# Reshaping a minibinder against an iridovirus Holliday junction resolvase

The surface this binder covers lies toward the C-terminal end of the Holliday junction resolvase from Iridoviridae, where two helical stretches and the loop between them present a mix of hydrophobic, polar and charged side chains. The binder is a helical miniprotein of 82 residues. All structures here are computed rather than measured, so read every effect on binding as a prediction.

The target, possibly one domain of the full protein: MIASFDIGEKNFAYCIGDENEKIYKICYHDVMKKKTQTVVESCQILTEILMDDKMLDECKSIIIEQQMKCNTRAQRVSQHVWSFFHLKFYHQKDVVIKFIPSHFKTQYFLGKNKLDNKQRKVWSIQKVTTEIPIGEELLSQINGLKKKDDVCDTVLQLIAYVNKKKT

The starting binder: MSQEEMVEAIARILEKHAEEVLEKAKGKDLSEALNEEFMGPGLEEAKKLGAKGNDEAMVVMLNAVAIVKERMDKRAKAKEKS

Folding the sequences together gives this model.
Amino acid sequence: MIASFDIGEKNFAYCIGDENEKIYKICYHDVMKKKTQTVVESCQILTEILMDDKMLDECKSIIIEQQMKCNTRAQRVSQHVWSFFHLKFYHQKDVVIKFIPSHFKTQYFLGKNKLDNKQRKVWSIQKVTTEIPIGEELLSQINGLKKKDDVCDTVLQLIAYVNKKKT
Amino acid sequence: MSQEEMVEAIARILEKHAEEVLEKAKGKDLSEALNEEFMGPGLEEAKKLGAKGNDEAMVVMLNAVAIVKERMDKRAKAKEKS
């Protein structure tokens, strides 16, 4: 199985799927419990979230969207998530943990076609909810979120990753 | 037909509905309202005009919506000056 992450404190999103592009789980968390929350506190909460998800135990690939260098909080949180899985799978040499460039999924699906940031959010949501056979339960979960684009991006990242490996 | 020509063709179709959609939106963004009402028909029209698959059709549709919003914004500004 593959776990695909979009790192954010307010918008922490991931999905779990397989190499046949089947999606088993989507997850969305607002990790910011207070405005003065330190990055260390966010990482502690994320550790609990990740430890509680036993489906992650079966993953052989962990892919994490690379954060902008200027976003120092997201950089620290994403490195914490990487380190969590590095320690979790320390004795499993067949497990891969990778940072994926933010443009990877759009380059795969859209090629040279350009969308602005607002258009890309619409595209991501439309593509996952109408074109990807995600199933009724997961579709219902996505449609229940106030902010759908982060989870949808993790699904498209997983699909792009699986298809790029086959070439 | 070029992608630019597809975008313009669909923009002209959407523009015919833009004032009605704007009035029904009641403060909702025009682009959001056009996407909600016309995404399905717009994707089908883009494919009929030559868009290669759903991803290009969606690029065409989203850019057509952006053009209509820009045109309607210009019309609204022109009316305020008069």
């Amino acid at each position: 199985m593959i776990a695909s992450f979009d790192i954010g404190e307010k918008n922490f999103a991931y999905c779990i799927g397989d190499e046949n592009e089947k999606i088993y789980k989507i997850c969305y968390h607002d990790v910011m419990k207070k405005k003065t929350q330190t990055v260390v506190e966010s990482c502690q909460i994320l550790t609990e979230i990740l430890m509680d998800d036993k489906m992650l135990d079966e993953c052989k690939s962990i892919i994490i969207e690379q954060q902008m260098k200027c976003n120092t909080r997201a950089q620290r949180v994403s490195q914490h998530v990487w380190s969590f899985f590095h320690l979790k799978f320390y004795h499993q040499k067949d497990v891969v943990i990778k940072f994926i460039p933010s443009h990877f999924k759009t380059q795969y699906f859209l090629g040279k076609n350009k969308l602005d940031n607002k258009q890309r959010k619409v595209w991501s949501i439309q593509k996952v909810t109408t074109e990807i056979p995600i199933g009724e339960e997961l579709l219902s979960q996505i449609n229940g979120l106030k902010k759908k684009d982060d989870v949808c991006d993790t699904v498209l990242q997983l699909i792009a990753y699986v298809n790029k490996k086959k070439t | 037909m070029s992608q630019e020509e597809m975008v313009e063709a669909i923009a002209r179709i959407l523009e015919k509905h833009a004032e009605e959609v704007l009035e029904k939106a009641k403060g909702k963004d025009l682009s959001e309202a056009l996407n909600e009402e016309f995404m399905g028909p717009g994707l089908e029209e883009a494919k009929k005009l030559g868009a290669k698959g759903n991803d290009e059709a969606m690029v065409v549709m989203l850019n057509a919506v952006a053009i209509v919003k820009e045109r309607m914004d210009k019309r609204a500004k022109a009316k305020e000056k008069s």

The binder's third helix makes most of the initial contacts, facing the target's Phe109 and Leu110, the loop around Asn113 and Leu115, and the helix carrying Gln119, Val122, Trp123, Gln126, Lys127 and Glu131. Each round makes replacements in the running best and is judged against it.

## Round 1: p.Glu19Pro

The predicted effect of p.Glu19Pro on binding is negative. Position 19 lies in the binder's first helix, and neither residue keeps a steady contact with the target. Proline lacks the amide hydrogen a helix needs, so the cost probably falls on the binder's own fold. The starting design remains the running best.

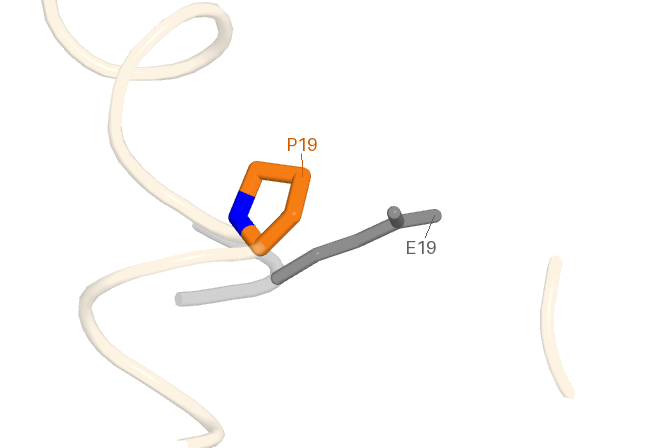
The p.Glu19Pro site, with the old side chain gray and the new one orange; target residues, blue in these close-ups, are too distant to appear. Dashes in these pictures mark polar contacts in a single prediction; the text goes by what most predictions agree on, which may be fewer bonds.

## Round 2: p.Asp55Gln/p.Asn63Gln/p.Ala66Gly

In summary, p.Asp55Gln/p.Asn63Gln/p.Ala66Gly is a large predicted setback, and no reliable binding mode emerges. All three sit in the third helix. Asp55 rests against the target's Phe109 and Leu110, hydrogen-bonds to Trp123 and forms a salt bridge with Lys127, which neutral glutamine cannot reproduce. The binder's Asn63 hydrogen-bonds to the target's Gln119, which Ala66 only grazes, and glycine tends to loosen a helix. Any of these could contribute, and none is kept.

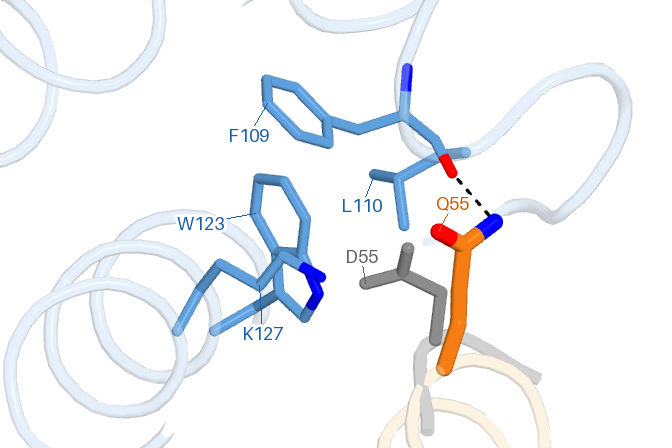
The p.Asp55Gln replacement beside target Phe109, Leu110, Trp123 and Lys127.

## Round 3: p.Met39Phe

The expected consequence of p.Met39Phe is greatly weakened binding, with no dependable placement on the target. Met39, in the second helix, leans on the target's Gln126. Both side chains are hydrophobic, so I suspect shape: a flexible methionine can settle where a rigid ring cannot. Methionine stays.

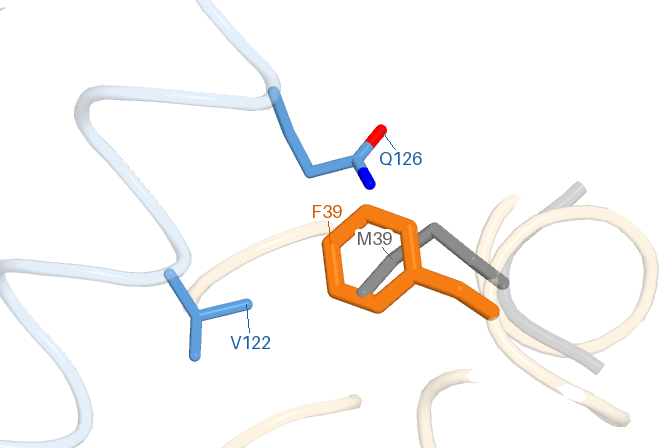
The p.Met39Phe replacement near target Val122 and Gln126.

## Round 4: p.Gln3Met/p.Asp29Gln/p.Leu62Phe

The modelled effect of p.Gln3Met/p.Asp29Gln/p.Leu62Phe is strongly negative, leaving the complex uncertain. Gln3, in the first helix, hydrogen-bonds to the target's Asn113, and the loop residue Asp29 pairs with the target's Lys118. Leu62, in the third helix, nestles among target Leu115, Gln119, Val122 and Trp123. A ring may crowd that niche, but the polar partners change too, so the blame cannot be assigned. The set is dropped.

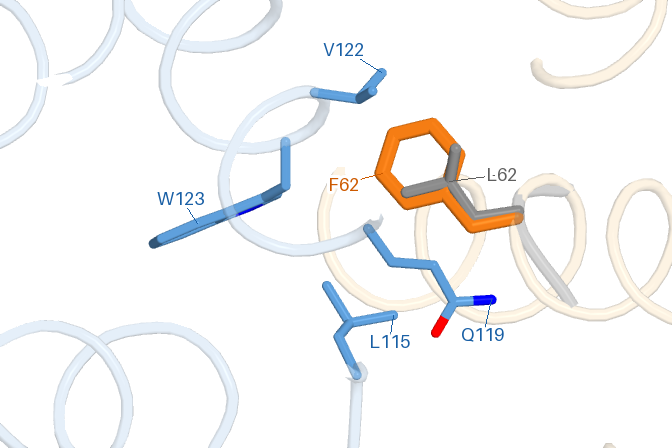
The p.Leu62Phe replacement, laid onto the earlier pose, among target Leu115, Gln119, Val122 and Trp123.

## Round 5: p.Asn35Ser

For p.Asn35Ser, the summary is a major computed setback, without a convincing complex. Asn35, in the second helix, merely brushes the target's Val122, and so light a contact does not explain the loss. Asparagine is retained.

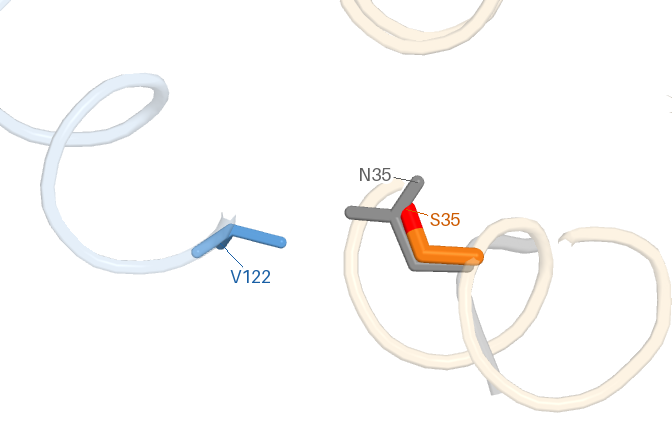
The p.Asn35Ser replacement next to target Val122.

## Round 6: p.Gln3Phe/p.Asp55Tyr/p.Val59Gln

The consequence of p.Gln3Phe/p.Asp55Tyr/p.Val59Gln is much weaker predicted binding, with no trustworthy orientation. Phenylalanine cannot make Gln3's hydrogen bond to the target's Asn113, and tyrosine puts a bulky neutral ring where Asp55 meets the target's Lys127. Val59, in the third helix, lies against target Asn113 and Leu115, and glutamine trades its compact hydrophobic surface for a polar one. These effects cannot be separated, and all three replacements are discarded.

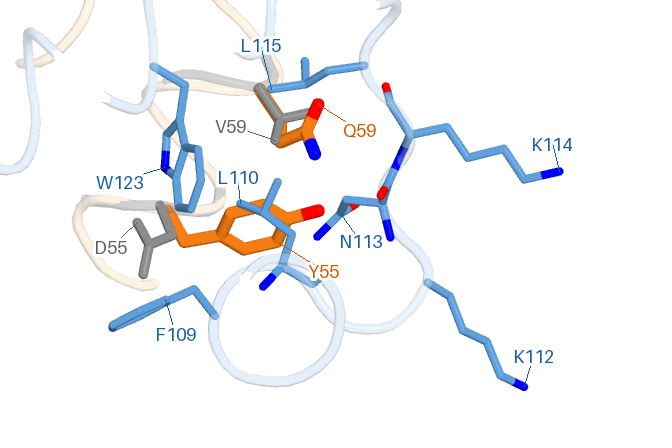
The p.Asp55Tyr/p.Val59Gln replacements, laid onto the earlier pose, near target Phe109, Leu110, Asn113, Leu115 and Trp123.

## Round 7: p.Glu56Phe

The predicted effect of p.Glu56Phe on binding is positive. Glu56, in the third helix, has no steady partner on the target, whereas phenylalanine lies against the target's Asn113. The ring plausibly extends the buried surface over this loop. The gain comes even though the hydrogen bonds from binder Gln3 to Asn113 and from binder Asn63 to Gln119 disappear, suggesting that neither is essential. This becomes the running best.

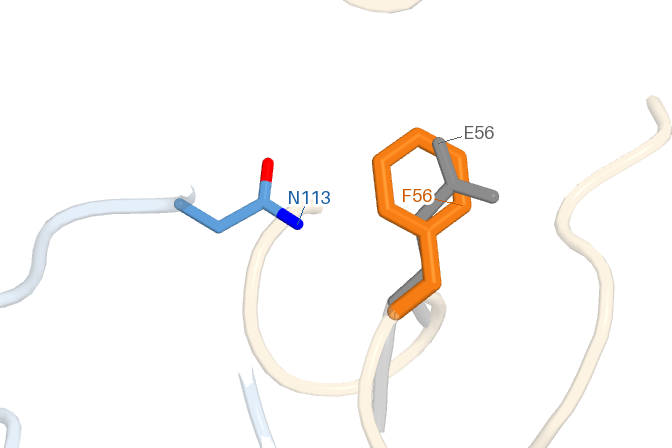
The p.Glu56Phe replacement beside target Asn113.

## Round 8: p.Asp55Glu

In summary, p.Asp55Glu is a predicted setback. Aspartate touches the target's Leu110 and engages Trp123 and Lys127, despite the like charge of Glu131 nearby. With glutamate the binder docks differently, and residue 55 ends up against the target's Met51 and close to another acid, Glu48. Since the charge is unchanged, I infer that the original site also needs aspartate's shorter reach. Asp55 stays.

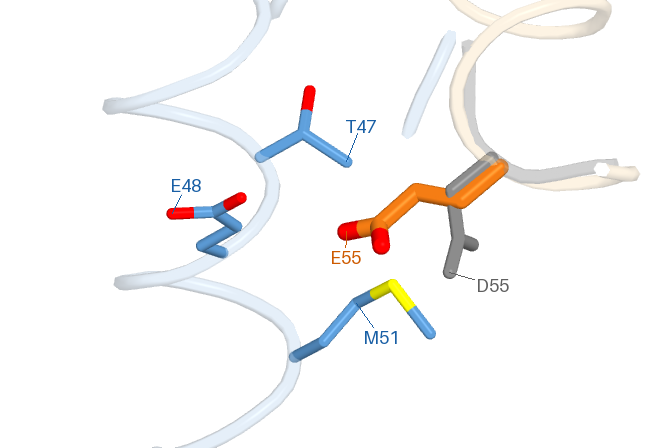
The p.Asp55Glu replacement, with the old binder laid onto the new pose, near target Thr47, Glu48 and Met51.

## Round 9: p.Asn54Asp

The computed consequence of p.Asn54Asp is weakened binding. Asn54, in the third helix, rests against the target's Glu131. Aspartate keeps that contact but sets one negative charge beside another, and the binder's Met58 loses its contact with the target's Lys127. With the shape nearly unchanged, repulsion is the likely cause. The neutral amide is kept.

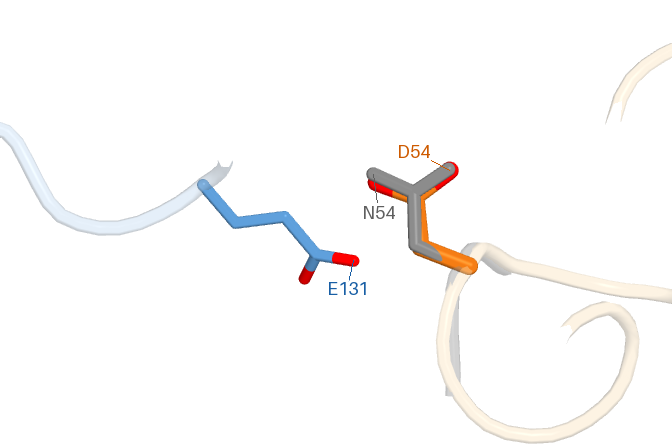
The p.Asn54Asp replacement facing target Glu131.

## Round 10: p.Asp55His/p.Met58Gln/p.Val59Ile

The expected effect of p.Asp55His/p.Met58Gln/p.Val59Ile is sharply negative, and the binder finds no well-defined position. Histidine removes the acid that pairs with the target's Lys127. Met58, in the third helix, spreads across target Trp123, Gln126 and Lys127, where glutamine would offer less hydrophobic cover. Isoleucine adds bulk by the target's Asn113 and Leu115. No single culprit is isolated, and the running best stands.

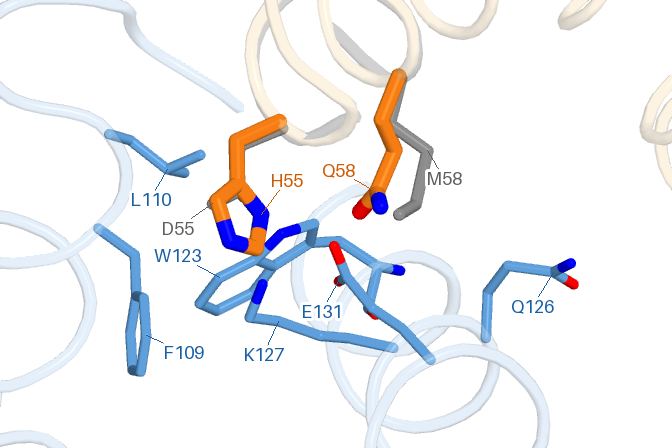
The p.Asp55His/p.Met58Gln replacements, laid onto the earlier pose, near target Leu110, Trp123, Gln126, Lys127 and Glu131.

## Round 11: p.Met39Phe/p.Phe56Glu/p.Met61Phe

The summary for p.Met39Phe/p.Phe56Glu/p.Met61Phe is a severe modelled setback, with no credible docking. It repeats the ring opposite the target's Gln126 that was costly alone in round 3, and undoes the round 7 gain at the target's Asn113. Those changes could account for the result, so we learn little about Met61, a third-helix residue with no steady target contact. Nothing is carried forward.

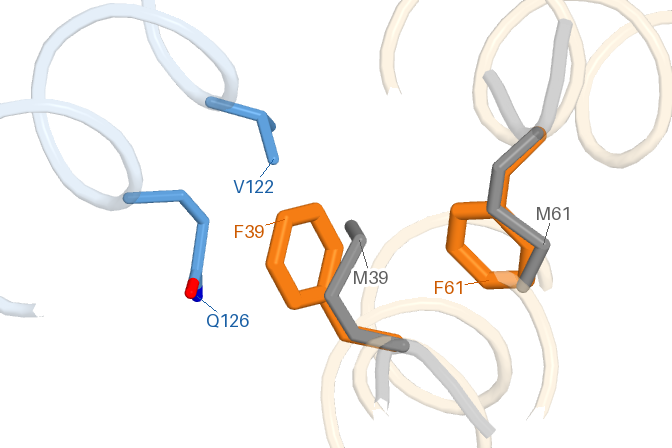
The p.Met39Phe/p.Met61Phe replacements, with target Val122 and Gln126.

## Round 12: p.Gln3Leu

The predicted consequence of p.Gln3Leu is roughly preserved binding. In the running best, Gln3 only skims the target's Asn113, and leucine does the same. This edge position seems to contribute little here, and glutamine stays.

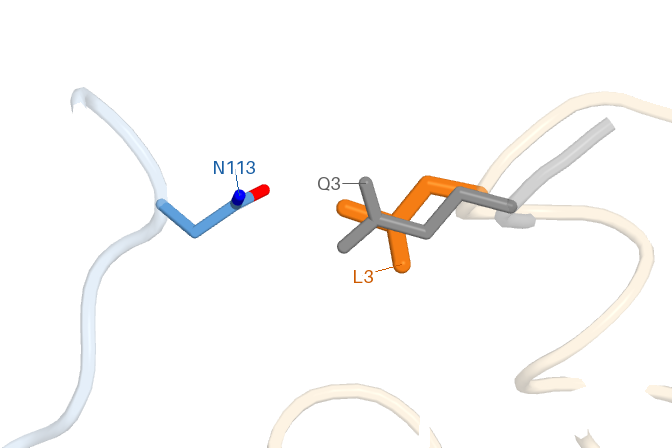
The p.Gln3Leu replacement near target Asn113.

## Round 13: p.Asp55Glu/p.Leu62Tyr/p.Asn63Tyr

The computed effect of p.Asp55Glu/p.Leu62Tyr/p.Asn63Tyr is heavily negative, and the binding mode is unresolved. Glu55 was already unfavorable alone. Tyrosine at 62 brings a large, polar-tipped ring into leucine's niche by target Val122 and Trp123. Another tyrosine replaces Asn63, which lightly meets target Lys114, Leu115 and Gln119. Crowding may explain the further loss, though neither ring is tested separately. The set is dropped.

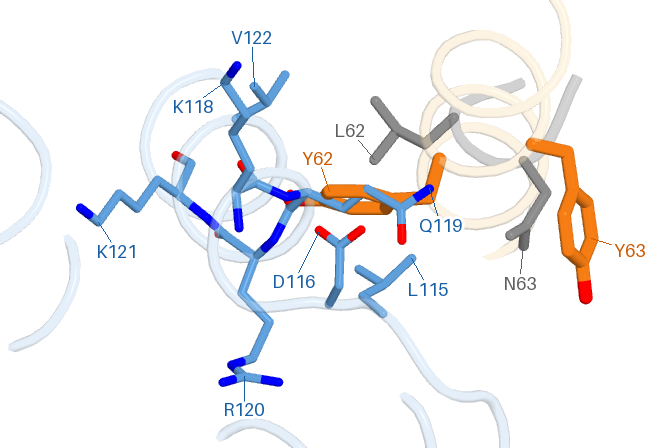
The p.Leu62Tyr/p.Asn63Tyr replacements, laid onto the earlier pose, near target Leu115, Lys118, Gln119 and Val122.

## Round 14: p.Val59Arg

In summary, p.Val59Arg is a predicted setback. Valine fits against the target's Asn113 and Leu115. With arginine the binder shifts to another pose, where the new side chain contacts target Met51 and Glu48 and forms a salt bridge with the latter. A long, charged residue probably fits the original seat poorly, and the new ion pair does not make up for it. Valine stays.

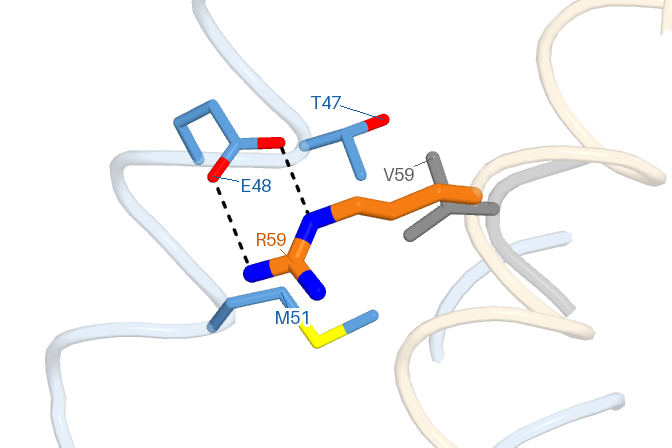
The p.Val59Arg replacement, with the old binder laid onto the new pose, near target Thr47, Glu48 and Met51.

## Round 15: p.Glu23Ala/p.Phe38Tyr/p.Asn63Lys

The expected consequence of p.Glu23Ala/p.Phe38Tyr/p.Asn63Lys is strengthened binding. Position 23 in the first helix and position 38 in the second have no steady target contact before or after. Lys63 grazes the target's Lys114 and Gln119, much as asparagine did, while the binder's Gln3 regains its hydrogen bond to Asn113. The contacts at the replaced positions do not explain the gain, and no one replacement can take the credit. All three enter the running best.

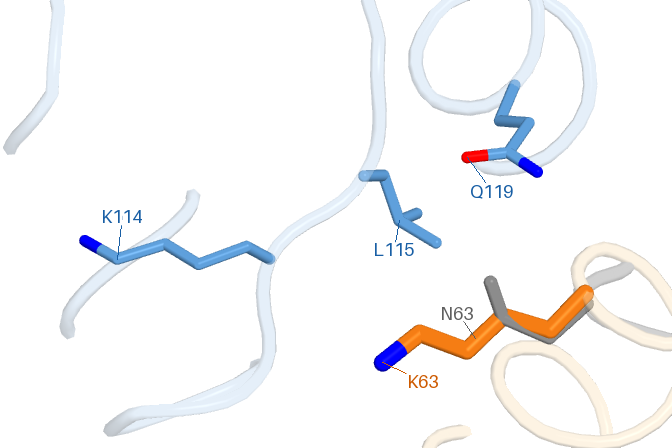
The p.Asn63Lys replacement near target Lys114, Leu115 and Gln119.

## Round 16: p.Val7Ile

The modelled effect of p.Val7Ile on binding is about neutral. Neither residue at this first-helix position steadily contacts the target. The salt bridge from binder Asp29 to target Lys118 reappears, with no clear benefit. Valine is retained.

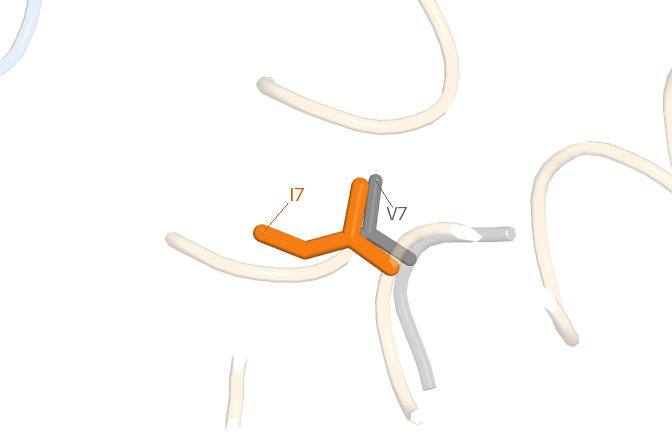
The p.Val7Ile site, with no target residue near enough to draw.

## Round 17: p.Asp55Pro/p.Phe56Lys/p.Lys63Glu

The summary for p.Asp55Pro/p.Phe56Lys/p.Lys63Glu is a large predicted setback, with no reliable complex. Proline can make neither Asp55's hydrogen bond to target Trp123 nor its salt bridge with Lys127, and may distort the third helix. Lysine replaces Phe56, by now only lightly touching the target's Asn113, and the charge at 63 reverses beside target Lys114 and Gln119. Their shares are unknown, and none is kept.

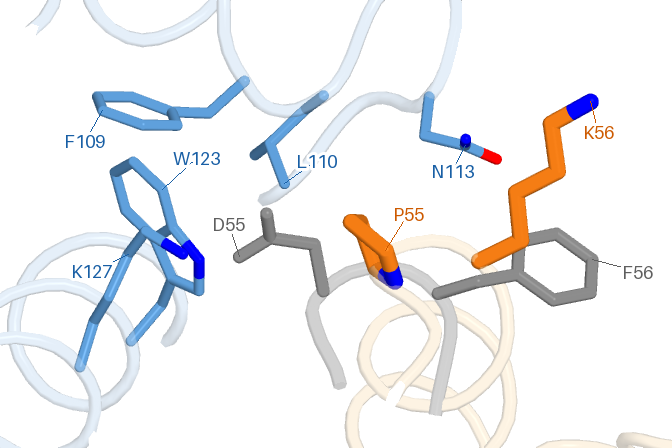
The p.Asp55Pro/p.Phe56Lys replacements, laid onto the earlier pose, near target Phe109, Leu110, Asn113, Trp123 and Lys127.

## The final design

The overall best comes from round 15 and carries p.Glu23Ala/p.Phe38Tyr/p.Glu56Phe/p.Asn63Lys. It is predicted to bind far better than the start, and its interface is modelled with confidence.

Its sequence: MSQEEMVEAIARILEKHAEEVLAKAKGKDLSEALNEEYMGPGLEEAKKLGAKGNDFAMVVMLKAVAIVKERMDKRAKAKEKS

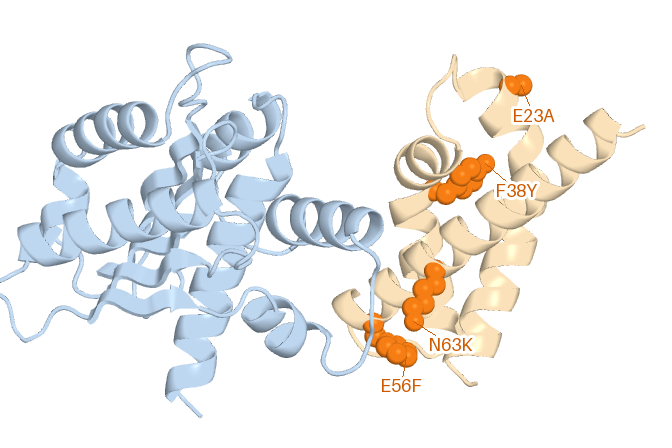
The final complex, target pale blue and binder pale orange, with side chains that differ from the start as orange spheres.

## What this target wants from a binder

The predictions favor a helix that lays flexible or compact hydrophobic side chains along the target's Leu115 and Trp123. On the binder, Met58 covers target Trp123, Gln126 and Lys127, Val59 meets Asn113 and Leu115, and Leu62 fills the niche by Val122 and Trp123, with a backbone hydrogen bond to Gln119. Positions 58 and 62 change only in combinations, so their case rests mainly on these contacts.

Binder position 55 appears to need a short acid to engage target Trp123 and Lys127: every variant lacking aspartate fares worse, even with glutamate alone. The models also prefer neutral asparagine at 54 opposite target Glu131, methionine at 39 against Gln126, and phenylalanine over glutamate at 56 near Asn113. Position 3 tolerates leucine, and Ala23, Tyr38 and Lys63 are supported only as a group.

The predictions argue against an acid at binder position 54, a ring at 39, arginine at 59, proline at 19 and, for reasons the contacts leave unclear, serine at 35. They also suggest caution with aromatic bulk at 62.